Q: The target is a Streptomyces acyl carrier protein, with the sequence: MDETAGVTVAPADASGPAEADVVRTVVDALSSTLGVPGGVDAHDDFFELGGNSLLAAQTVALLRRRLGVKVTVRELFTARTAAALAALIGPRVLAARS

The starting minibinder is: MRERYRELKREMEALIPEASPEDARQLRKMIRQGAALLEAIDDMSEEAAKSGGPERAGDLRMIAALKASLAQLLRDMGKMIPYARRAIRERRQ

Predicted starting complex, target first:
Amino acid sequence: MDETAGVTVAPADASGPAEADVVRTVVDALSSTLGVPGGVDAHDDFFELGGNSLLAAQTVALLRRRLGVKVTVRELFTARTAAALAALIGPRVLAARS
Amino acid sequence: MRERYRELKREMEALIPEASPEDARQLRKMIRQGAALLEAIDDMSEEAAKSGGPERAGDLRMIAALKASLAQLLRDMGKMIPYARRAIRERRQ
């Protein structure tokens, strides 16, 4: 909780912290879009939490801004969870930052 | 639908400076939603052009859902504009 992942995990290093940063960013985007005040769990299913195509489009647009890489609605639909989406797009994000 | 979105966006942008804080937030939200939907439709259309078999069918269904959401949003934008204009007028009276 206060492990600073939420606090201010500095994206200073590209290794493990950078990967955790991608997961946290995806979790935050889903939480914001779905309006979940306590936040979503990295393994919660986007559609079971009430996600739909409009919310998916909004989430993907937000992620593109925050991560600087292309993310598609199909990828979110296929991944269904923040953890799975982060695993799918993470190499792309890390490569863009290098 | 893109041309209609651009027309509605222009009208909403003209209203935002005079709208109440609540109405301005709603107008901006609808503009962002439309932009996100158009971008998603473009991306999925690109993906569908490369897909085959069951994957393509799924992509086409998602495109249809995104387009249905956009059509509904455009209708709601069209209703929001006269509502916001009326609210501005009534505050000036």

A: Every structure and outcome here is computed, and none is measured.

Q: The first mutant is Glu47→Gly + Asp59→Met + Leu66→Met. The binder's Glu47 and Asp59 form salt bridges with the target's Arg74, and Leu66 rests on the target's Ser53. What happens?

A: Predicted affinity falls sharply, and no reliable pose emerges. Removing two acids around Arg74 may contribute, as may putting helix-weakening glycine in the binder's second helix.

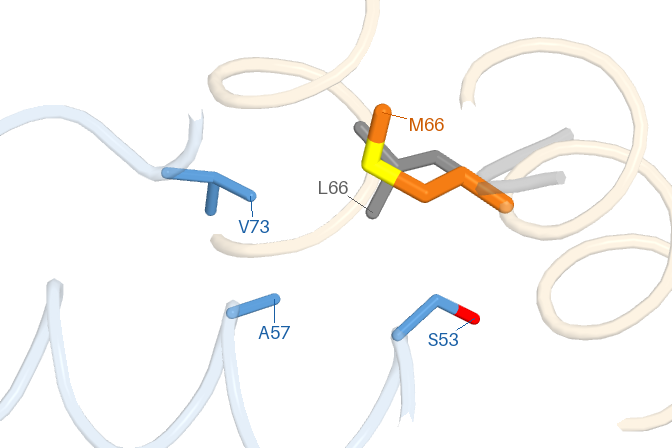
Leu66→Met near the target's Ser53, Ala57 and Val73, with the old side chain gray, the new one orange and target residues blue, as in all close-ups. In every panel, a dashed line is a polar contact in that particular model; the description keeps to bonds found in a majority of the models.

Q: What about Asp43→Thr + Ser51→Ile? Asp43 pairs with the target's Arg64 and Lys70, while Ser51, in a loop, grazes its Arg74.

A: The pair is predicted to be strongly deleterious, and the binder's placement becomes uncertain. Threonine cannot form either salt bridge, though the greasy loop residue could also matter.

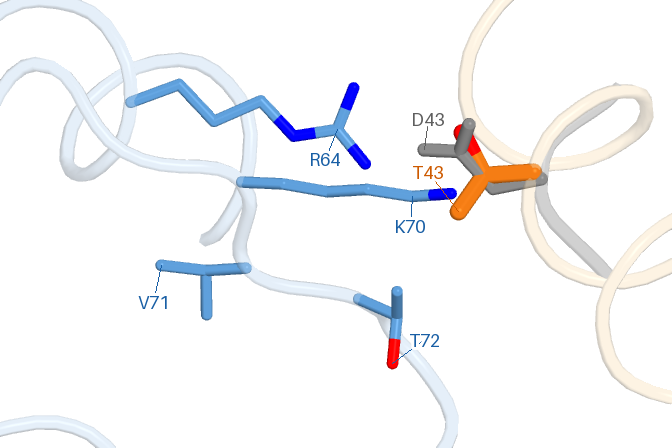
Asp43→Thr, overlaid on the earlier pose, near the target's Arg64 and Lys70.

Q: Next is Glu46→Arg + Met62→Phe + Ser69→Pro. On the target, Glu46 pairs with Lys70, Met62 lies against Phe77, and Ser69 hydrogen-bonds to Ser53.

A: Computed binding goes down a long way. Phe62 reaches the target's Ser53, Val73 and Phe77, but Arg46 puts a positive charge beside Lys70, and Pro69 loses the hydrogen bond and probably strains the third helix. The binder's Gln33 also lets go of the target's Leu54 and Gln58.

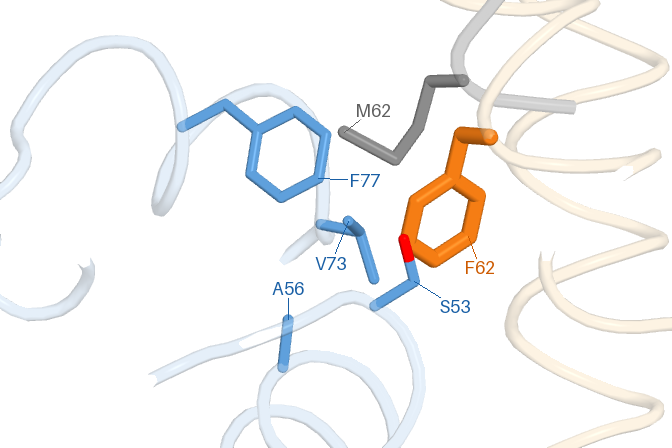
Met62→Phe among the target's Ser53, Val73 and Phe77.

Q: How does Met44→Gln + Glu55→Tyr fare? Both original residues lean on the target's Arg74, and Glu55 adds a salt bridge.

A: It is inferior by the score. Gln44 only brushes the target's Thr72, Val73 and Arg74, and Tyr55 makes no lasting contact. The looser hold on Arg74 is the likely cost.

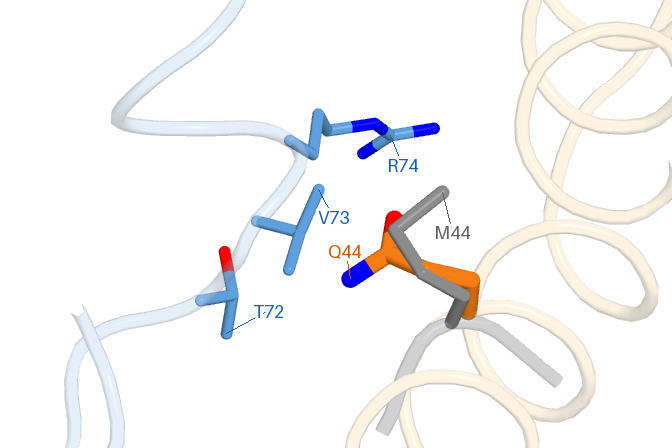
Met44→Gln beside the target's Thr72, Val73 and Arg74.

Q: And Glu55→Asp + Leu66→Lys, changing that same partner of Arg74 and the leucine on the target's Ser53?

A: Predicted affinity decreases greatly, with no dependable pose. Aspartate keeps the charge but shortens the reach, and lysine may be hard to accommodate where leucine provided nonpolar packing.

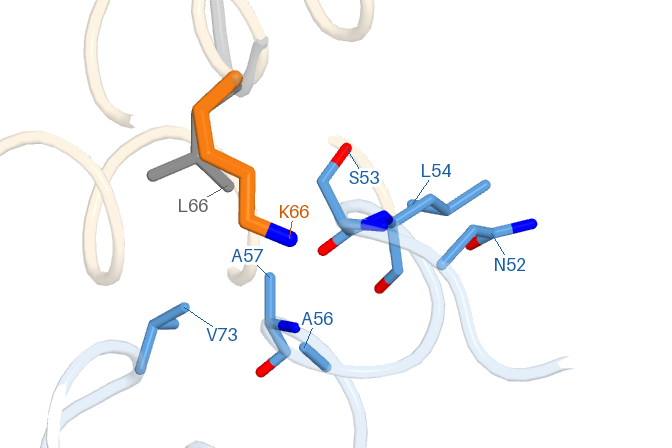
Leu66→Lys, overlaid on the earlier pose, near the target's Ser53, Ala57 and Val73.

Q: Take Met44→Asp + Asp59→Thr + Ala65→Arg. Met44 lies against the target's Arg74, Asp59 pairs with it, and Ala65 hardly reaches the target's Ser53.

A: Predicted affinity rises, and this becomes the best design so far, carrying all three mutations forward. Asp44 hydrogen-bonds to the backbone of the target's Val73 and Arg74, Thr59 hydrogen-bonds to Arg74, and the binder's Arg65 settles against Phe77. The binder's Glu55 adds a backbone hydrogen bond with Arg74, while the salt bridges from Asp43 to Lys70 and Glu47 to Arg74 disappear.

A short carboxylate suits the exposed backbone NH groups at the start of a helix, so Asp44 may act as an anchor, but no mutation can be credited alone.

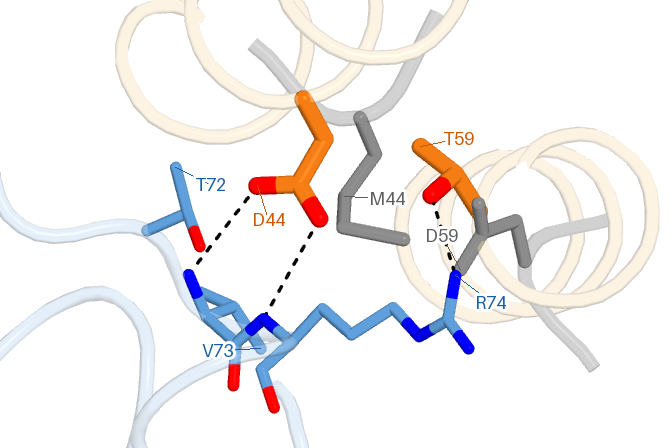
Met44→Asp + Asp59→Thr around the target's Thr72, Val73 and Arg74.

Q: What does Ala40→Val + Arg65→Tyr do to that design? The binder's Ala40 sits on the target's Ala57, and its Arg65 on Phe77.

A: Computed binding goes down steeply. Both contacts survive, and Tyr65 adds the target's Ser53. However, Asp44 trades its bond to the Val73 backbone for a salt bridge with the target's Arg64, which Glu39 gives up. Branched valine may push the helix out of position.

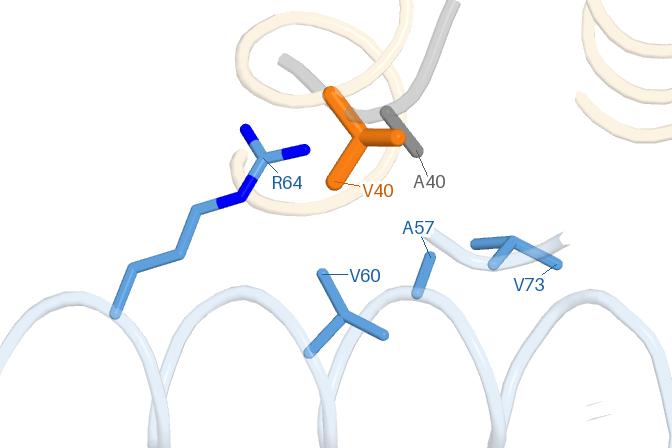
Ala40→Val near the target's Ala57, Val60, Arg64 and Val73.

Q: Consider Leu37→Ile + Glu39→Gln + Met62→Tyr. On the target, Leu37 covers Leu54 and Ala57, Glu39 pairs with Arg64, and Met62 now touches Val73, Arg74 and Phe77.

A: This mutant is far inferior by the score. Ile37 keeps both partners, but Gln39 scarcely meets Arg64 and Tyr62 loses Val73. The binder's Ser69 also loses its hydrogen bond to Ser53, and Glu55 its backbone bond with Arg74. A rigid ring may fit this patch less well than flexible methionine.

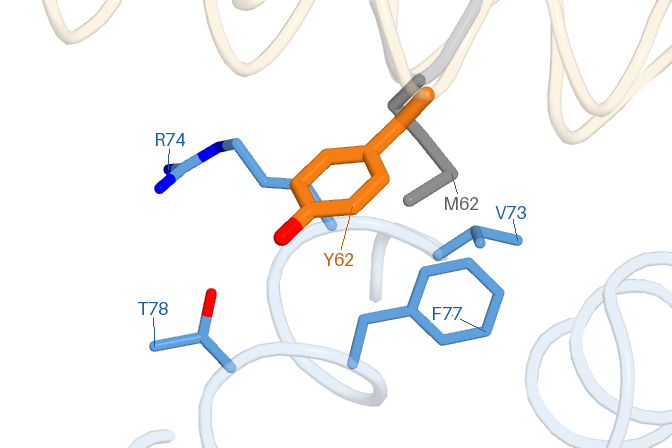
Met62→Tyr beside the target's Val73, Arg74 and Phe77.

Q: What comes of Asp44→Tyr + Glu55→Tyr + Gly58→Trp? Asp44 holds the target's backbone at Val73 and Arg74, Glu55 pairs with Arg74, and Gly58 skims it.

A: The predicted effect is severely deleterious, leaving no trustworthy pose. Three large rings probably crowd the space around Arg74 while removing two acidic partners.

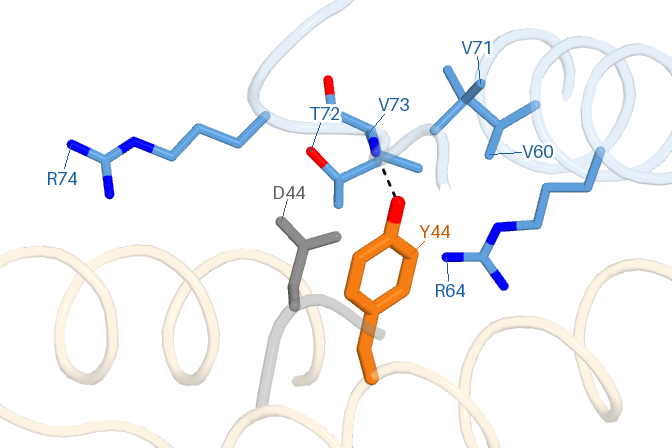
Asp44→Tyr near the target's Thr72, Val73 and Arg74.

Q: How about Leu37→Gln + Glu39→Ser, at the contacts with the target's Leu54 and Ala57 and with its Arg64?

A: Predicted affinity falls substantially. Gln37 keeps Leu54 but loses Ala57, and Ser39 only grazes Arg64. A polar amide is probably poor cover for this nonpolar patch, and serine seems too short to lie along the arginine.

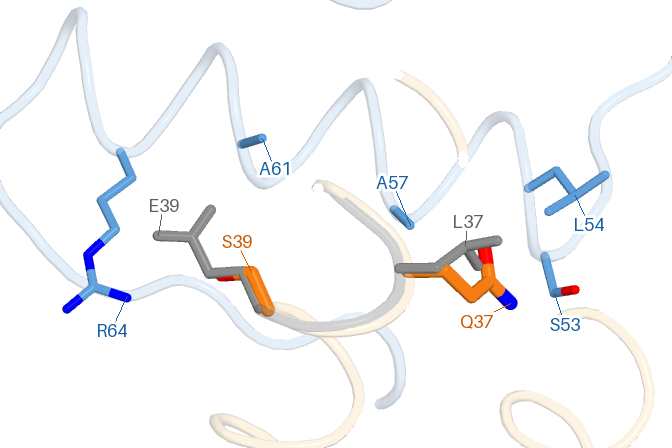
Leu37→Gln + Glu39→Ser facing the target's Leu54, Ala57 and Arg64.

Q: Now Glu39→Trp + Ala40→Met + Ser69→Asn. These positions meet the target's Arg64, Ala57 and Ser53, respectively.

A: There is a large decrease in predicted affinity, and the binder finds no convincing placement. All three side chains grow, and extra bulk at the close alanine-to-alanine contact is one plausible problem.

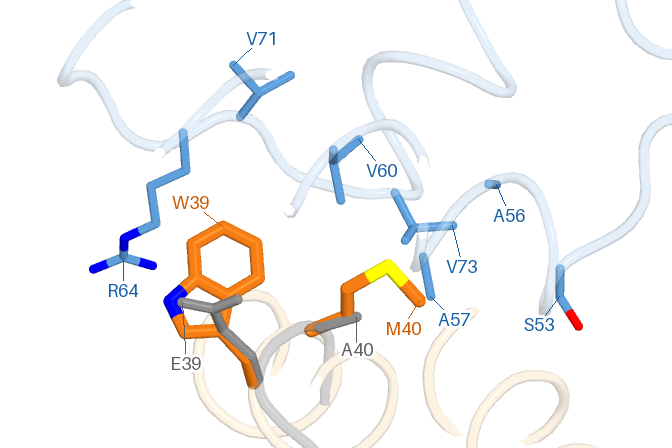
Ala40→Met + Glu39→Trp, overlaid on the earlier pose, near the target's Ala57, Val60 and Arg64.

Q: What of Glu55→Asp + Met62→Phe? Glu55 has a salt bridge and a backbone hydrogen bond with the target's Arg74, and Met62 spans its Val73, Arg74 and Phe77.

A: Computed binding goes down heavily. Asp55 keeps only the salt bridge, while Phe62 retains all three partners. Elsewhere, the binder's Ala40 moves from Ala57 to Val73, Ala36 leaves the target's Gln58, and Asp44 loses the Val73 backbone. Local contacts seem to be kept at the price of displacing the neighboring helix.

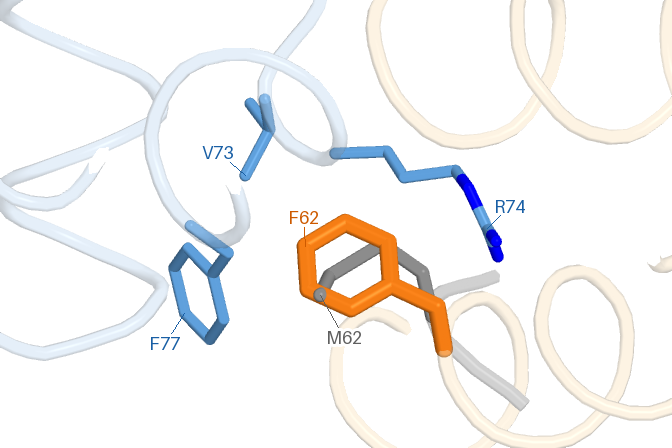
Met62→Phe against the target's Val73, Arg74 and Phe77.

Q: Then there is Ala36→Asp + Glu39→Arg. Ala36 rests on the target's Ala57 and Gln58, and Glu39 forms the salt bridge with its Arg64.

A: Predicted affinity increases, so both mutations join the best design so far. Asp36 keeps alanine's contacts and extends to the target's Ala61. Arg39 lies against Arg64 despite their like charges, so that salt bridge is dispensable in this combination. Arginines can stack, and Asp36 may offset the positive charge nearby, but the contacts do not fully explain the gain.

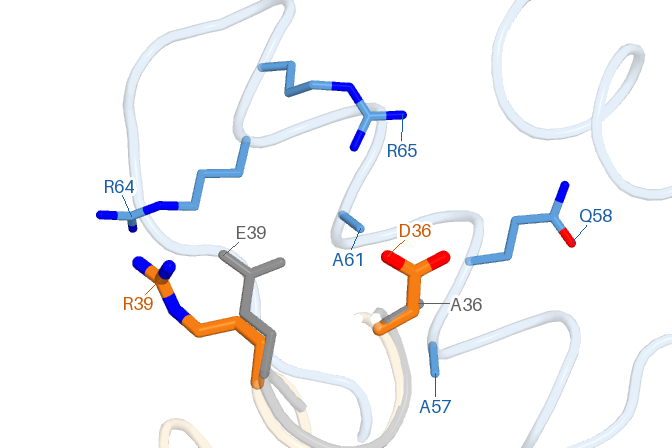
Ala36→Asp + Glu39→Arg along the target's Ala57, Gln58, Ala61 and Arg64.

Q: From there, how does Gln33→Met + Lys50→Arg + Leu66→Tyr compare? On the target, Gln33 touches Leu54, Lys50 is near the like-charged Lys70, and Leu66 contacts Ser53 and Val73.

A: It is much inferior by the score and has no reliable pose. Tyrosine may be too large for the leucine's site, and arginine does nothing to relieve the repulsion, though neither effect is isolated.

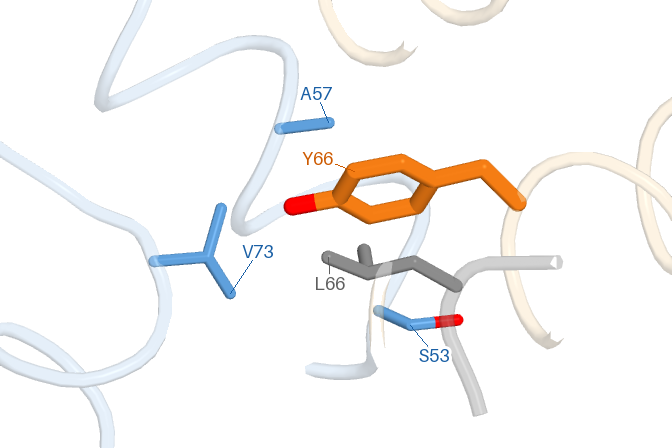
Leu66→Tyr near the target's Ser53, Ala57 and Val73.

Q: And Arg39→Trp + Met62→Phe, replacing the residue against the target's Arg64 and the one across its Val73, Arg74 and Phe77?

A: Predicted affinity falls a long way, and the docking is uncertain. Every mutant with a ring at binder position 62 fares badly, which suggests a shape mismatch, although other mutations always accompany it.

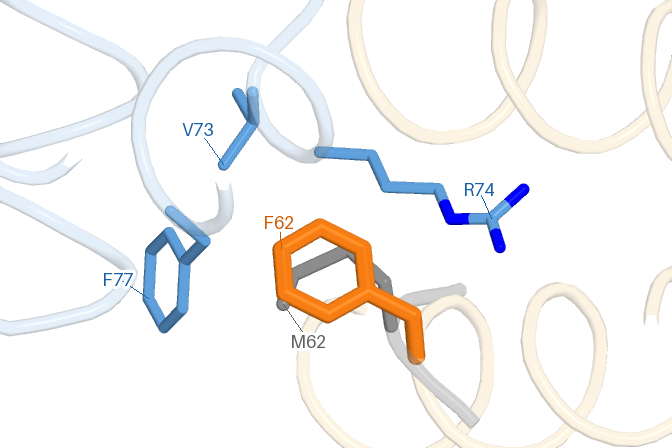
Met62→Phe near the target's Val73, Arg74 and Phe77.

Q: What follows from Arg32→Gln + Asp43→Gly? The binder's Arg32 is close to the target's Arg65, another positive charge, and Asp43 leans on the target's Lys70.

A: The change is predicted to be deleterious. Gln32 has no steady partner, and Gly43 just brushes the target's Arg64 and Thr72. The binder's Asp44 and Glu47 gain contact with Thr72, but Glu47 loses the salt bridge it has by now formed with Lys70. That loss and a floppier helix may outweigh any relief from repulsion.

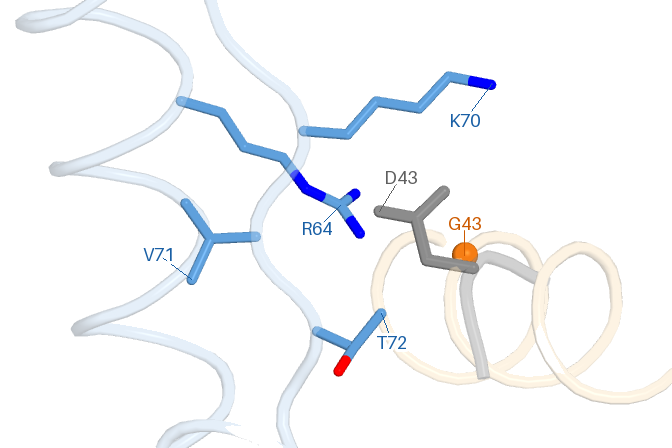
Asp43→Gly near the target's Arg64, Lys70 and Thr72.

Q: How does Gln33→Glu + Asp43→Asn turn out? Gln33 touches the target's Leu54, and Asp43 its Lys70.

A: Computed binding goes down markedly. Glu33 stays on Leu54, but Asn43 switches to the target's Arg64, and the binder's Glu46 and Glu47 both lose their salt bridges to Lys70. Asp43 may help hold that lysine within the acidic cluster. A new charge beside nonpolar Leu54 could also hurt.

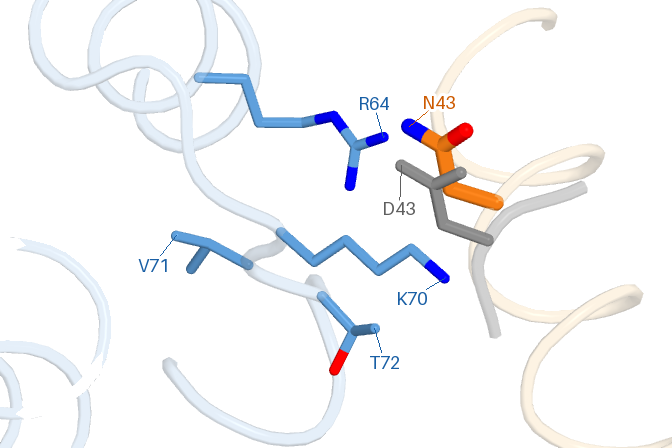
Asp43→Asn near the target's Arg64 and Lys70.

Q: What about Leu37→Arg + Ala40→Val + Glu47→Gln? On the target, Leu37 covers Leu54 and Ala57, Ala40 meets Ala57, and Glu47 pairs with Lys70.

A: Predicted affinity decreases drastically, without a credible pose. Charge on a nonpolar patch, bulk at a tight contact and one fewer acid for Lys70 could each contribute.

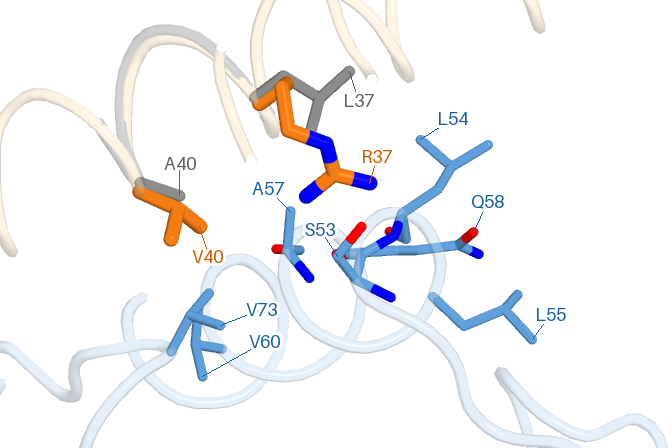
Leu37→Arg + Ala40→Val, overlaid on the earlier pose, near the target's Leu54, Ala57 and Val60.

Q: Which design is best overall?

A: The one carrying Ala36→Asp + Glu39→Arg + Met44→Asp + Asp59→Thr + Ala65→Arg. It is far superior to the start by the score, and its interface is predicted with confidence.

Its sequence is: MRERYRELKREMEALIPEASPEDARQLRKMIRQGADLLRAIDDDSEEAAKSGGPERAGTLRMIARLKASLAQLLRDMGKMIPYARRAIRERRQ

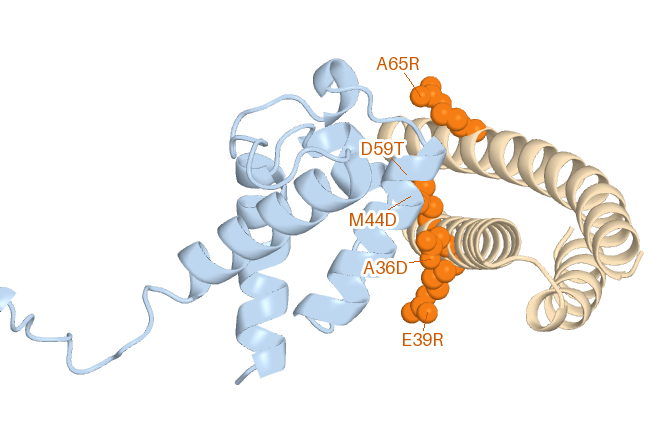
The final complex, with the target pale blue, the binder pale orange and side chains that differ from the start as orange spheres.

Q: What does this target want from a binder?

A: The predictions favor a close-fitting nonpolar center on the binder's second and third helices. Leu37 and small Ala40 cover the target's Leu54 and Ala57, while flexible Met62 and Leu66 together cover its Ser53, Val73, Arg74 and Phe77.

Around that center, they favor a short acid at binder position 44 for the target's Val73 and Arg74 backbone, acids at 43, 46 and 47 near its Lys70, and a small hydrogen-bonding serine at 69 for its Ser53. The binder's Asp36 reaches the target's Ala61, and long arginines at binder positions 39 and 65 lie against Arg64 and Phe77.

They disfavor rings at binder positions 44, 62 and 66, extra bulk at 40, polar residues at 37, and replacing Asp43 or Glu55. Since every mutant combines mutations, these preferences are inferred from groups of changes.